An arginine on a β-strand lay at the centre of the site addressed here, on a FERM domain-containing protein from Amoebozoa. The binder was a helical miniprotein of 81 residues. Every structure and every change in binding described here was a computer prediction, not a laboratory observation.

Target sequence: MAALVLRIKFPPTYPLIYKTLRIDANLTVHEAVLFIAETLNIPNDAGIGLYLPDEKRWLDDNSLLNTYESLQDVEHIEYKSRTGGGSAPSTRNTSDSSSCCIIL

Starting binder sequence: GPPFNEEEIERIFFALDDIILAVIETGDEEGALRKFIEEYRKYKDSPNLMYVLQQLLLNSPEWQRYVKLFYREAAAAEAAN

Predicted complex (target, then binder):
């Protein structure tokens, strides 16, 4: 039974910074996301994926974890939303950015 | 909020998490405790150590069990000096 031991970093809104899990390497990335969410009892929003910060890339949802050889060596991976995740934070409604827009 | 040094927090977290992972997989509690005491001594004067211990306590019950055991033993060892 092939397993990967992965340290997973979570977004700042989550109660955990990191969690280390043993994950079946024969899962697809999407199946791994579901496993992580179920195991930790956390939300699995649409657009959640796994990100490799050292390679600055997202893992493909339909690929098996074992196709990514670097997963055996990484310090951590990131569990976060792809949707809007590549852009700047949401508009600054609570910051002075919203005030800036209204000045006009 | 905790004293801020993200690099130190990550360094401490990864070191202690690796020790706990190793004892879960090997059952070698005595070896893990020795390594934990070594890390405790490195960081005992840093507020970031307590922050990391709090974060590890939020993990699964197995992490919580080892964090409590090893911290108690490390603190006792330092107090005896």
């Amino acid at each position: 039974m092939a397993a990967l031991v992965l340290r997973i970093k979570f977004p700042p809104t989550y109660p955990l910074i990191y969690k280390t899990l043993r994950i079946d390497a024969n899962l697809t990335v999407h199946e791994a996301v579901l496993f992580i969410a179920e195991t930790l009892n956390i939300p699995n929003d649409a657009g959640i994926g796994l990100y490799l910060p050292d390679e600055k890339r997202w893992l493909d949802d339909n690929s098996l974890l074992n196709t990514y050889e670097s997963l055996q060596d990484v310090e951590h991976i990131e569990y976060k939303s792809r949707t809007g995740g590549g852009s700047a934070p949401s508009t600054r409604n609570t910051s002075d950015s919203s005030s800036c827009c209204i000045i006009l | 909020g905790p004293p801020f040094n993200e690099e130190e927090i990550e360094r401490i977290f990864f070191a202690l998490d690796d020790i706990i992972l190793a004892v879960i997989e090997t059952g070698d509690e005595e070896g893990a405790l020795r390594k934990f005491i070594e890390e405790y001594r490195k960081y005992k004067d840093s507020p970031n150590l307590m922050y990391v211990l709090q974060q590890l306590l939020l993990n699964s019950p197995e992490w919580q069990r080892y964090v409590k055991l090893f911290y108690r033993e490390a603190a006792a060892a330092e107090a005896a000096n």

That arginine, the target's Arg7, initially formed salt bridges with Asp17 and Asp18 on the binder's first helix. The same helix laid Phe13 and Phe14 against the target's Tyr18, while the third helix met a target loop at Ile17. Each candidate was made from the best design so far, called the template, and compared with it.

The first candidate combined D17G and Y51H. The binder's Asp17 had paired with the target's Arg7 and hydrogen-bonded to its Thr20, while Tyr51, in the third helix, had rested on the target's Ile17. With both substitutions installed, the design was predicted to be an inferior binder. It could not be placed reliably on the target. Glycine removes the charge and tends to loosen a helix, and histidine offers less hydrophobic surface than tyrosine, so either could have contributed.

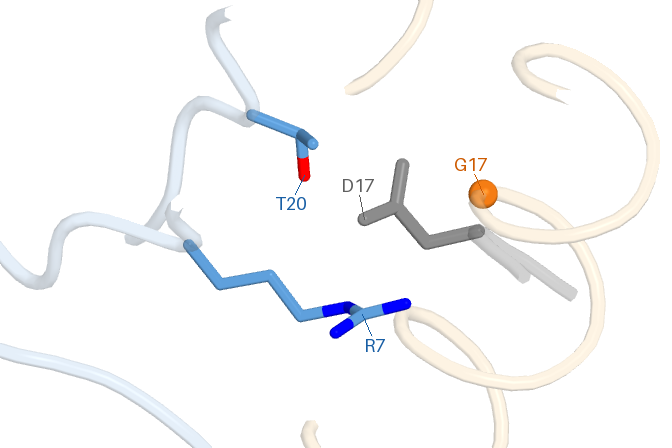
D17G beside the target's Arg7 and Thr20, with the old side chain in gray, the new in orange and target residues in blue. Each close-up shows one of several predicted models, with close polar atoms joined by dashes; the text follows the consensus of the predictions, so the two can differ.

D17E and N59Q each lengthened a binder side chain by one methylene. Asp17 had engaged the target's Arg7 and Thr20, and Asn59, in the third helix, had only grazed its Leu16, Tyr18 and Lys19. Applied to the template, the pair yielded a looser binder in the prediction. No dependable binding position emerged. Both functional groups were preserved, which suggested that reach mattered at one or both positions.

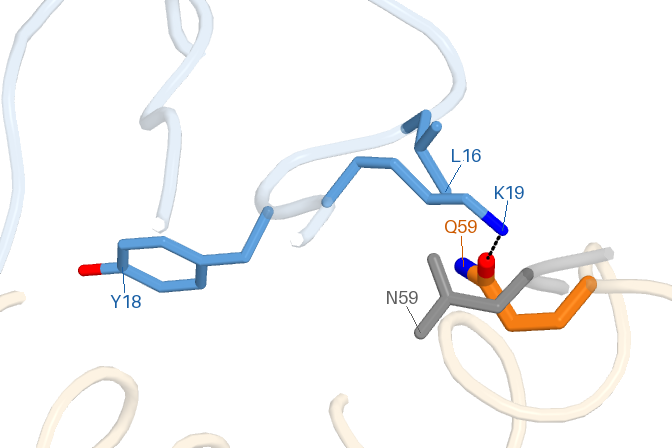
N59Q with the target's Leu16, Tyr18 and Lys19.

Next came E25G and W63Y. The binder's Glu25 had formed a salt bridge with the target's Arg22, and Trp63, in the fourth helix, had brushed the target's Thr20. This variant was expected to associate less readily than the template. Its placement was uncertain, leaving a lost charge pair, a more flexible helix and a smaller ring as possible causes.

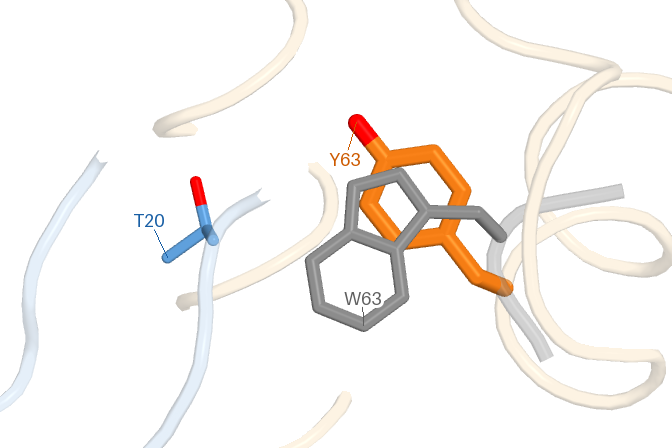
W63Y laid onto the earlier design's pose, near the target's Thr20.

D18Y replaced a binder aspartate that had paired with the target's Arg7, and W63S replaced the tryptophan at the fringe of the target's Thr20. With these installed, the candidate proved inferior in the calculation. It had no trustworthy pose. Tyrosine cannot balance an arginine's charge, and serine supplies almost none of tryptophan's bulk, but the two effects could not be separated.

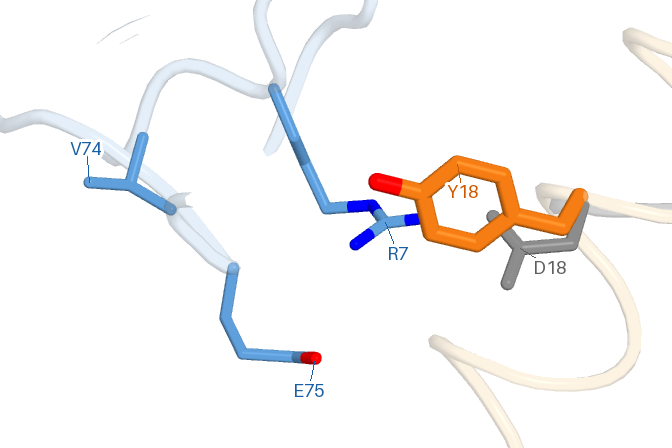
D18Y laid onto the earlier design's pose, with the target's Arg7, Val74 and Glu75.

F13K and D18A altered the binder's Phe13, which had leaned on the target's Tyr18, and again Asp18, the partner of the target's Arg7. Together they yielded weaker predicted binding. The complex could not be modelled with confidence. Removing an acid and adding a lysine made the helix more positive opposite an arginine, a plausible penalty on top of losing the ring.

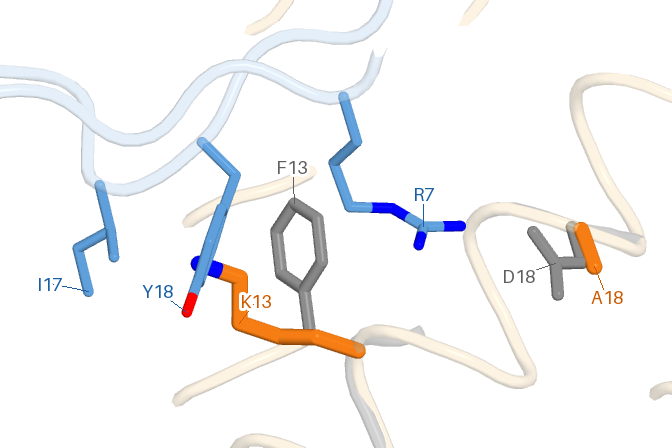
F13K and D18A laid onto the earlier design's pose, with the target's Arg7, Ile17 and Tyr18.

Another candidate carried F4Y, in the binder's opening loop, and L57A, in its third helix. Neither original residue had touched the target consistently. The variant was predicted to associate more readily and became the template. The new residues also stayed clear of the target, but the binder's Phe14 gained contact with the target's His76. A small shift in how the helices sat may have been responsible, though neither substitution could be credited alone.

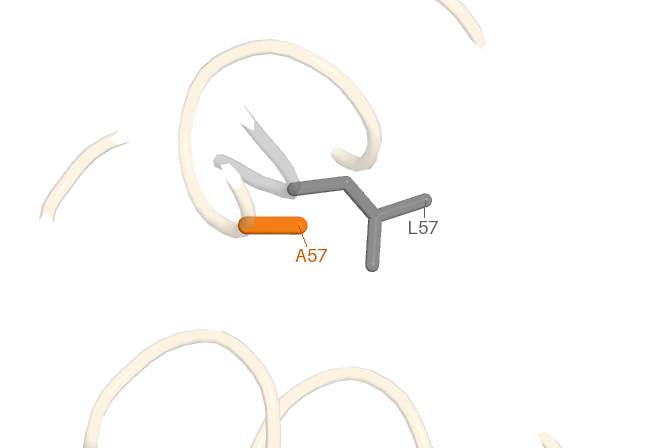
L57A, with no target residue close enough to be drawn.

D18S and N59E followed. The binder's Asp18 had paired with the target's Arg7. In this template, Asn59 had lain against the target's Lys19, sharing a backbone hydrogen bond with it, and had also hydrogen-bonded to the backbone of the target's Thr20. With the pair installed, the design was predicted to be a far inferior binder. No reliable pose was found. Serine gave up the charge, while glutamate, unlike asparagine, has no side-chain hydrogen to donate to a backbone carbonyl.

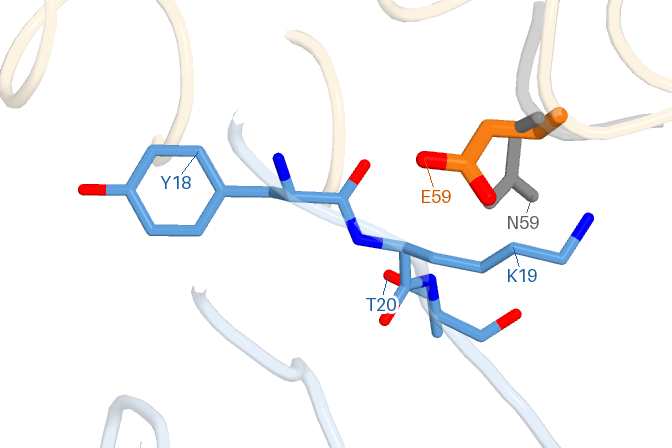
N59E laid onto the earlier design's pose, with the target's Tyr18, Lys19 and Thr20.

I9V and L58V shortened hydrophobic binder residues. Ile9, in the first helix, had skimmed the target's Ile17, and Leu58, in the third, had nestled against its Leu16. These substitutions yielded a looser binder by computation. Val9 remained marginal, and Val58 showed a backbone hydrogen bond with the target's Lys19 in place of the Leu16 contact. Valine may have been too short to cover that leucine, and its branched shape also suits helices less well.

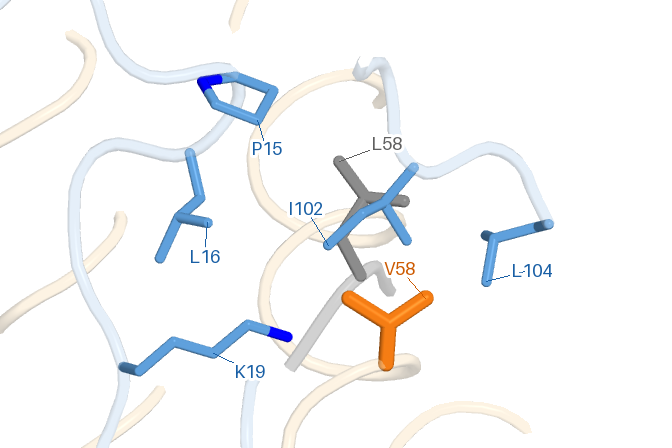
L58V with the target's Pro15, Leu16 and Lys19.

F13M was then paired with Q55H. The binder's Phe13 had lain against the target's Arg7 and Tyr18, while Gln55, in the third helix, had touched the target's Leu16 and hydrogen-bonded to the backbone of its Pro15 and Ile17. The variant was expected to associate far less readily. Its position on the target was unresolved. Methionine lacks a flat aromatic face, and histidine probably could not reproduce the reach of glutamine's amide.

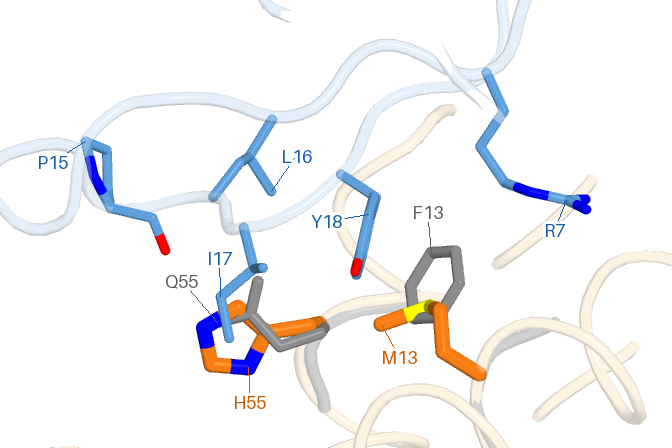
Q55H and F13M laid onto the earlier design's pose, with the target's Arg7, Pro15, Leu16, Ile17 and Tyr18.

E10R reversed the charge of a first-helix residue that had hydrogen-bonded to the target's Tyr18, and Q64A trimmed a fourth-helix residue with no lasting target contact. With both installed, the candidate proved superior in the prediction and was carried forward as the template. The binder's Arg10 lay against Tyr18 without the hydrogen bond, and Ala64 stayed out of contact. Arginine may have suited the ring and the target's nearby Glu75, or alanine may have steadied its helix.

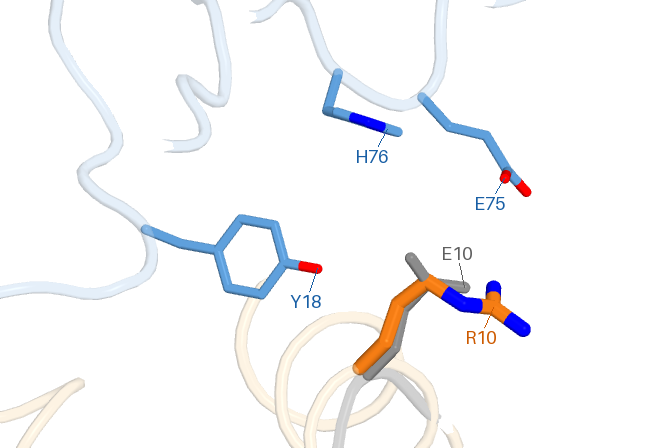
E10R with the target's Tyr18, Glu75 and His76.

D17E returned, now with Y43F in the second helix. The binder's Asp17 had still held the target's Arg7 and Thr20, whereas Tyr43 had made no regular contact. Applied to the template, they yielded much looser predicted binding. No convincing pose resulted. Glutamate here had now fared poorly with different companions, suggesting that aspartate's shorter reach fitted the site, although it was never changed alone.

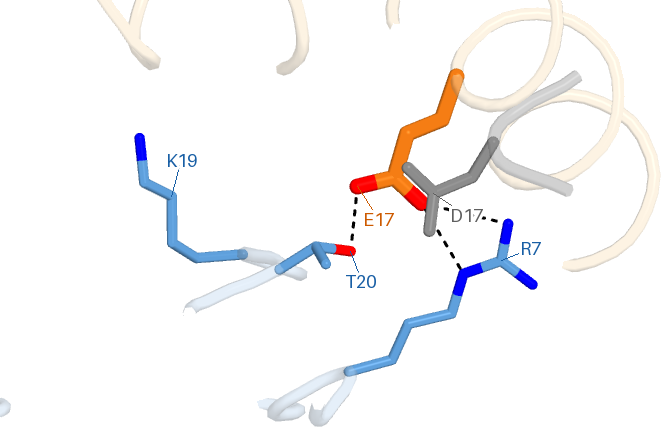
D17E with the target's Arg7, Lys19 and Thr20.

N48Y stood alone, at a third-helix position that had not steadily touched the target. This variant was predicted to associate about as readily as the template, which was retained. Tyr48 found no partner either, and the binder's Asn59 lost some packing against the target's Thr20. A larger side chain apparently offered little where it did not engage the target.

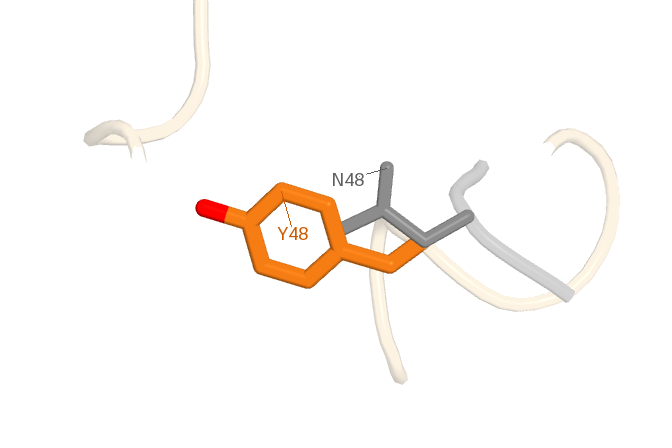
N48Y, with no target residue within drawing range.

F14L changed the binder phenylalanine that had sat among the target's Arg7, Tyr18, Glu75 and His76. With it installed, the design was computed to be a far inferior binder. Leu14 still reached Arg7 and Glu75 but not Tyr18 or His76. The binder's Arg10, Phe13 and Leu21 also lost touch with the target's Tyr18, Arg7 and Val5, respectively. Because this was a single substitution, it was good evidence that hydrophobicity was not enough: the broad ring probably seated the whole helix.

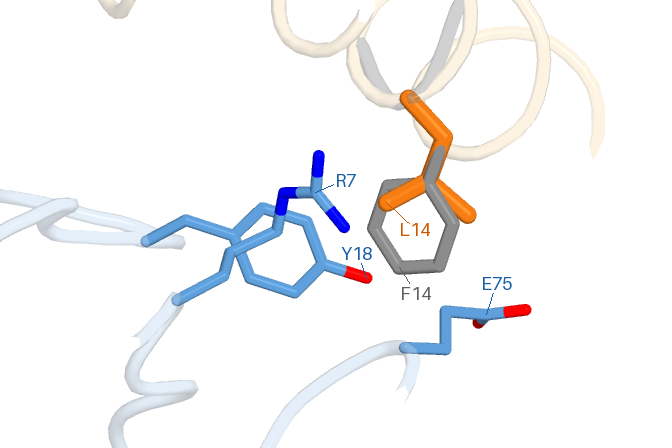
F14L, with the old binder laid onto the new pose, beside the target's Arg7, Tyr18 and Glu75.

D18E and Q55F came next. The binder's Asp18 had paired with the target's Arg7, and Gln55 had touched its Leu16 and hydrogen-bonded to the backbone of its Ile17. The combination yielded a much looser binder in the model. It could not be positioned with any certainty. Phenylalanine's side chain cannot make that hydrogen bond, and the longer acid may have fitted less well beside the arginine.

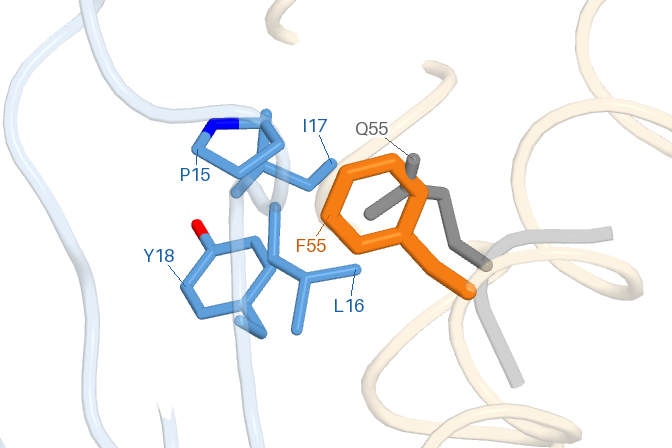
Q55F laid onto the earlier design's pose, with the target's Pro15, Leu16, Ile17 and Tyr18.

A15P put proline into the binder's first helix, where the alanine had made no steady target contact. The variant was expected to associate more readily, and it became the template. Pro15 did not engage the target either. The binder's Glu25 regained its salt bridge with the target's Arg22, which had lapsed along the way, while Arg10 lost contact with the target's Tyr18, and Leu21 and Asn59 lost packing against its Thr20. Proline usually disrupts helices, and here a bend may have repositioned this one, but the contacts did not clearly explain the gain.

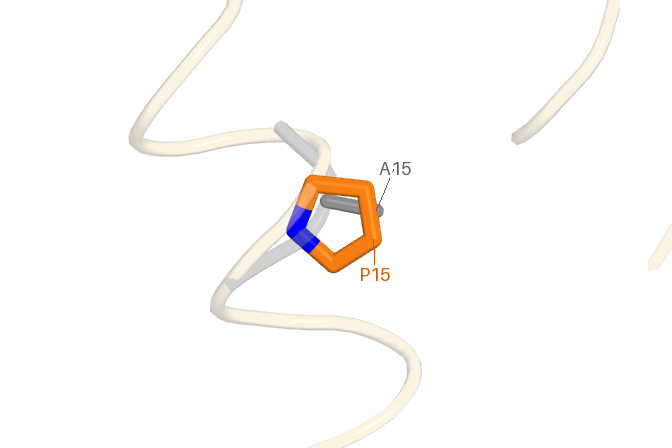
A15P, with no target residue near enough to be shown.

D18S was then made by itself, changing the binder aspartate salt-bridged to the target's Arg7. With it installed, the candidate was predicted to be far inferior. Ser18 still hydrogen-bonded to Arg7, but the binder's Phe13 lost contact with that arginine. A neutral hydrogen bond apparently could not replace the charge pair, which may also have held the arginine against the neighbouring ring.

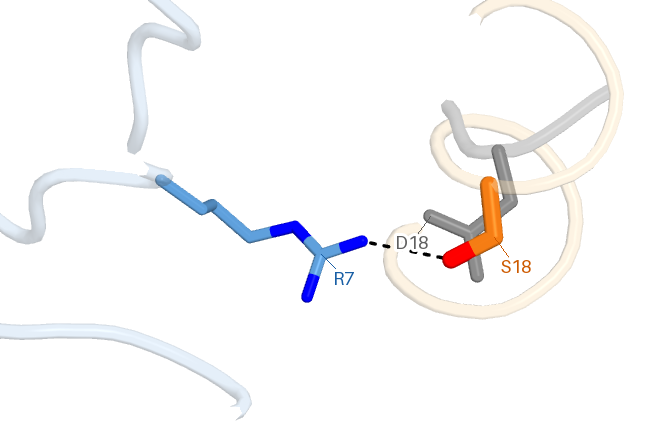
D18S beside the target's Arg7.

Y4F restored the original residue in the binder's loop, where Tyr4 had made no lasting contact, and E25D shortened the acid paired with the target's Arg22. Together they yielded predicted binding roughly equivalent to the template's, so the template stayed. Phe4 remained out of contact, and Asp25 kept the salt bridge. This end of the site seemed to accept either acid, and the tyrosine's hydroxyl appeared dispensable.

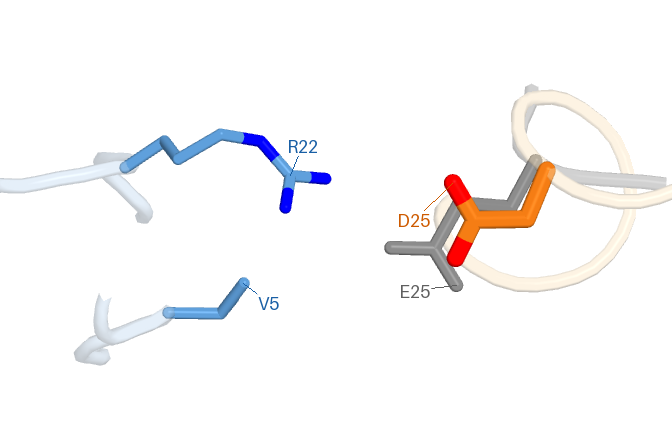
E25D with the target's Val5 and Arg22.

D17Y and Y51E exchanged acidic and aromatic character between binder positions. Asp17 had engaged the target's Arg7 and Thr20, and Tyr51 had covered its Ile17. The variant was predicted to associate far less readily. No credible pose was obtained. Both changes looked mismatched, since they put a bulky neutral ring by the arginine and a charge against a hydrophobic side chain.

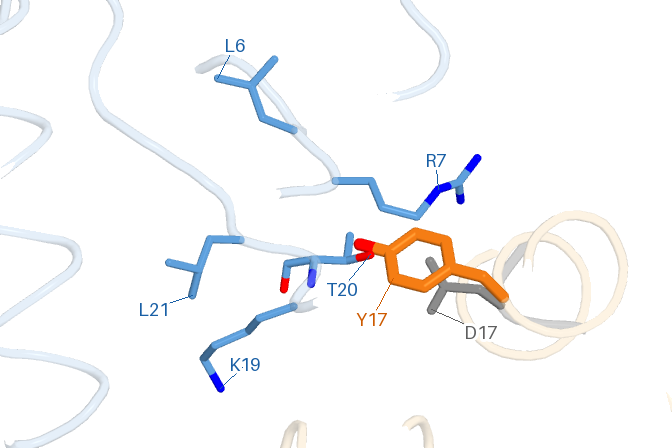
D17Y laid onto the earlier design's pose, with the target's Arg7, Lys19 and Thr20.

D18E was also combined with E25L, altering the binder acids paired with the target's Arg7 and Arg22, respectively. With these installed, the design proved far inferior in the prediction. Glu18 kept its salt bridge, but Leu25 made no steady contact. The binder's Phe13 also lost the target's Arg7, and Phe14 lost its His76. The longer acid may have displaced the helix, or the missing Arg22 pair may have loosened it.

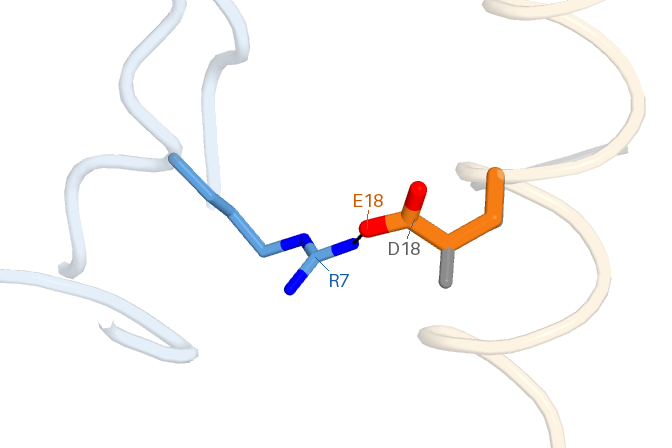
D18E beside the target's Arg7.

The best design overall was therefore the template carrying F4Y, E10R, A15P, L57A and Q64A. It was predicted to bind far better than the starting design, with a confidently modelled interface.

Final binder sequence: GPPYNEEEIRRIFFPLDDIILAVIETGDEEGALRKFIEEYRKYKDSPNLMYVLQQLALNSPEWARYVKLFYREAAAAEAAN

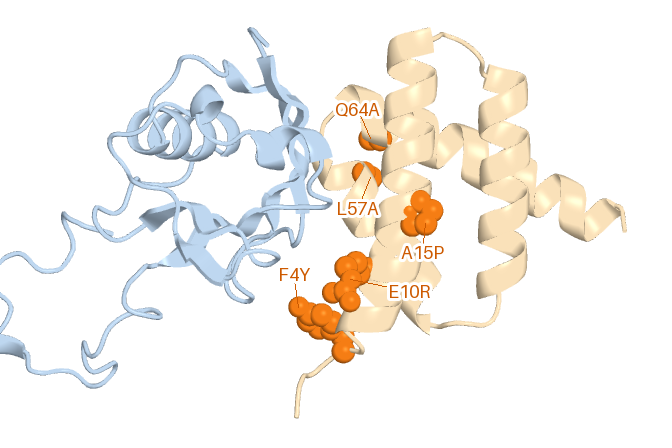
The final complex, with the target in pale blue, the binder in pale orange and the side chains that differ from the start as orange spheres.

The predictions favored a binder built around the target's Arg7, with short acids at binder positions 17 and 18 and phenylalanines at 13 and 14. Asp17 also reached the target's Thr20, both rings met its Tyr18, and Phe14 extended to its Glu75 and His76. The evidence was firmest for Phe14 and Asp18, which were each changed alone. On the same helix, the binder's Glu6 paired with the target's Lys9, Leu21 covered its Val5, and either acid at position 25 served its Arg22.

Along the target's loop and adjoining strand, the favored binder offered hydrophobic surfaces and neutral amides. Its Tyr51 and Leu58 covered the target's Ile17 and Leu16, its Gln55 and Asn59 hydrogen-bonded to the target's backbone, and its Trp63 rested on the target's Thr20. These positions were changed only in pairs, so their individual importance remained less certain.

The predictions argued against neutralizing or lengthening the acids at Arg7, giving up the central rings, or replacing the backbone-binding amides. None of the retained substitutions made a steady target contact in the final model. What the calculations favored was keeping that contacting core intact and adjusting the residues around it.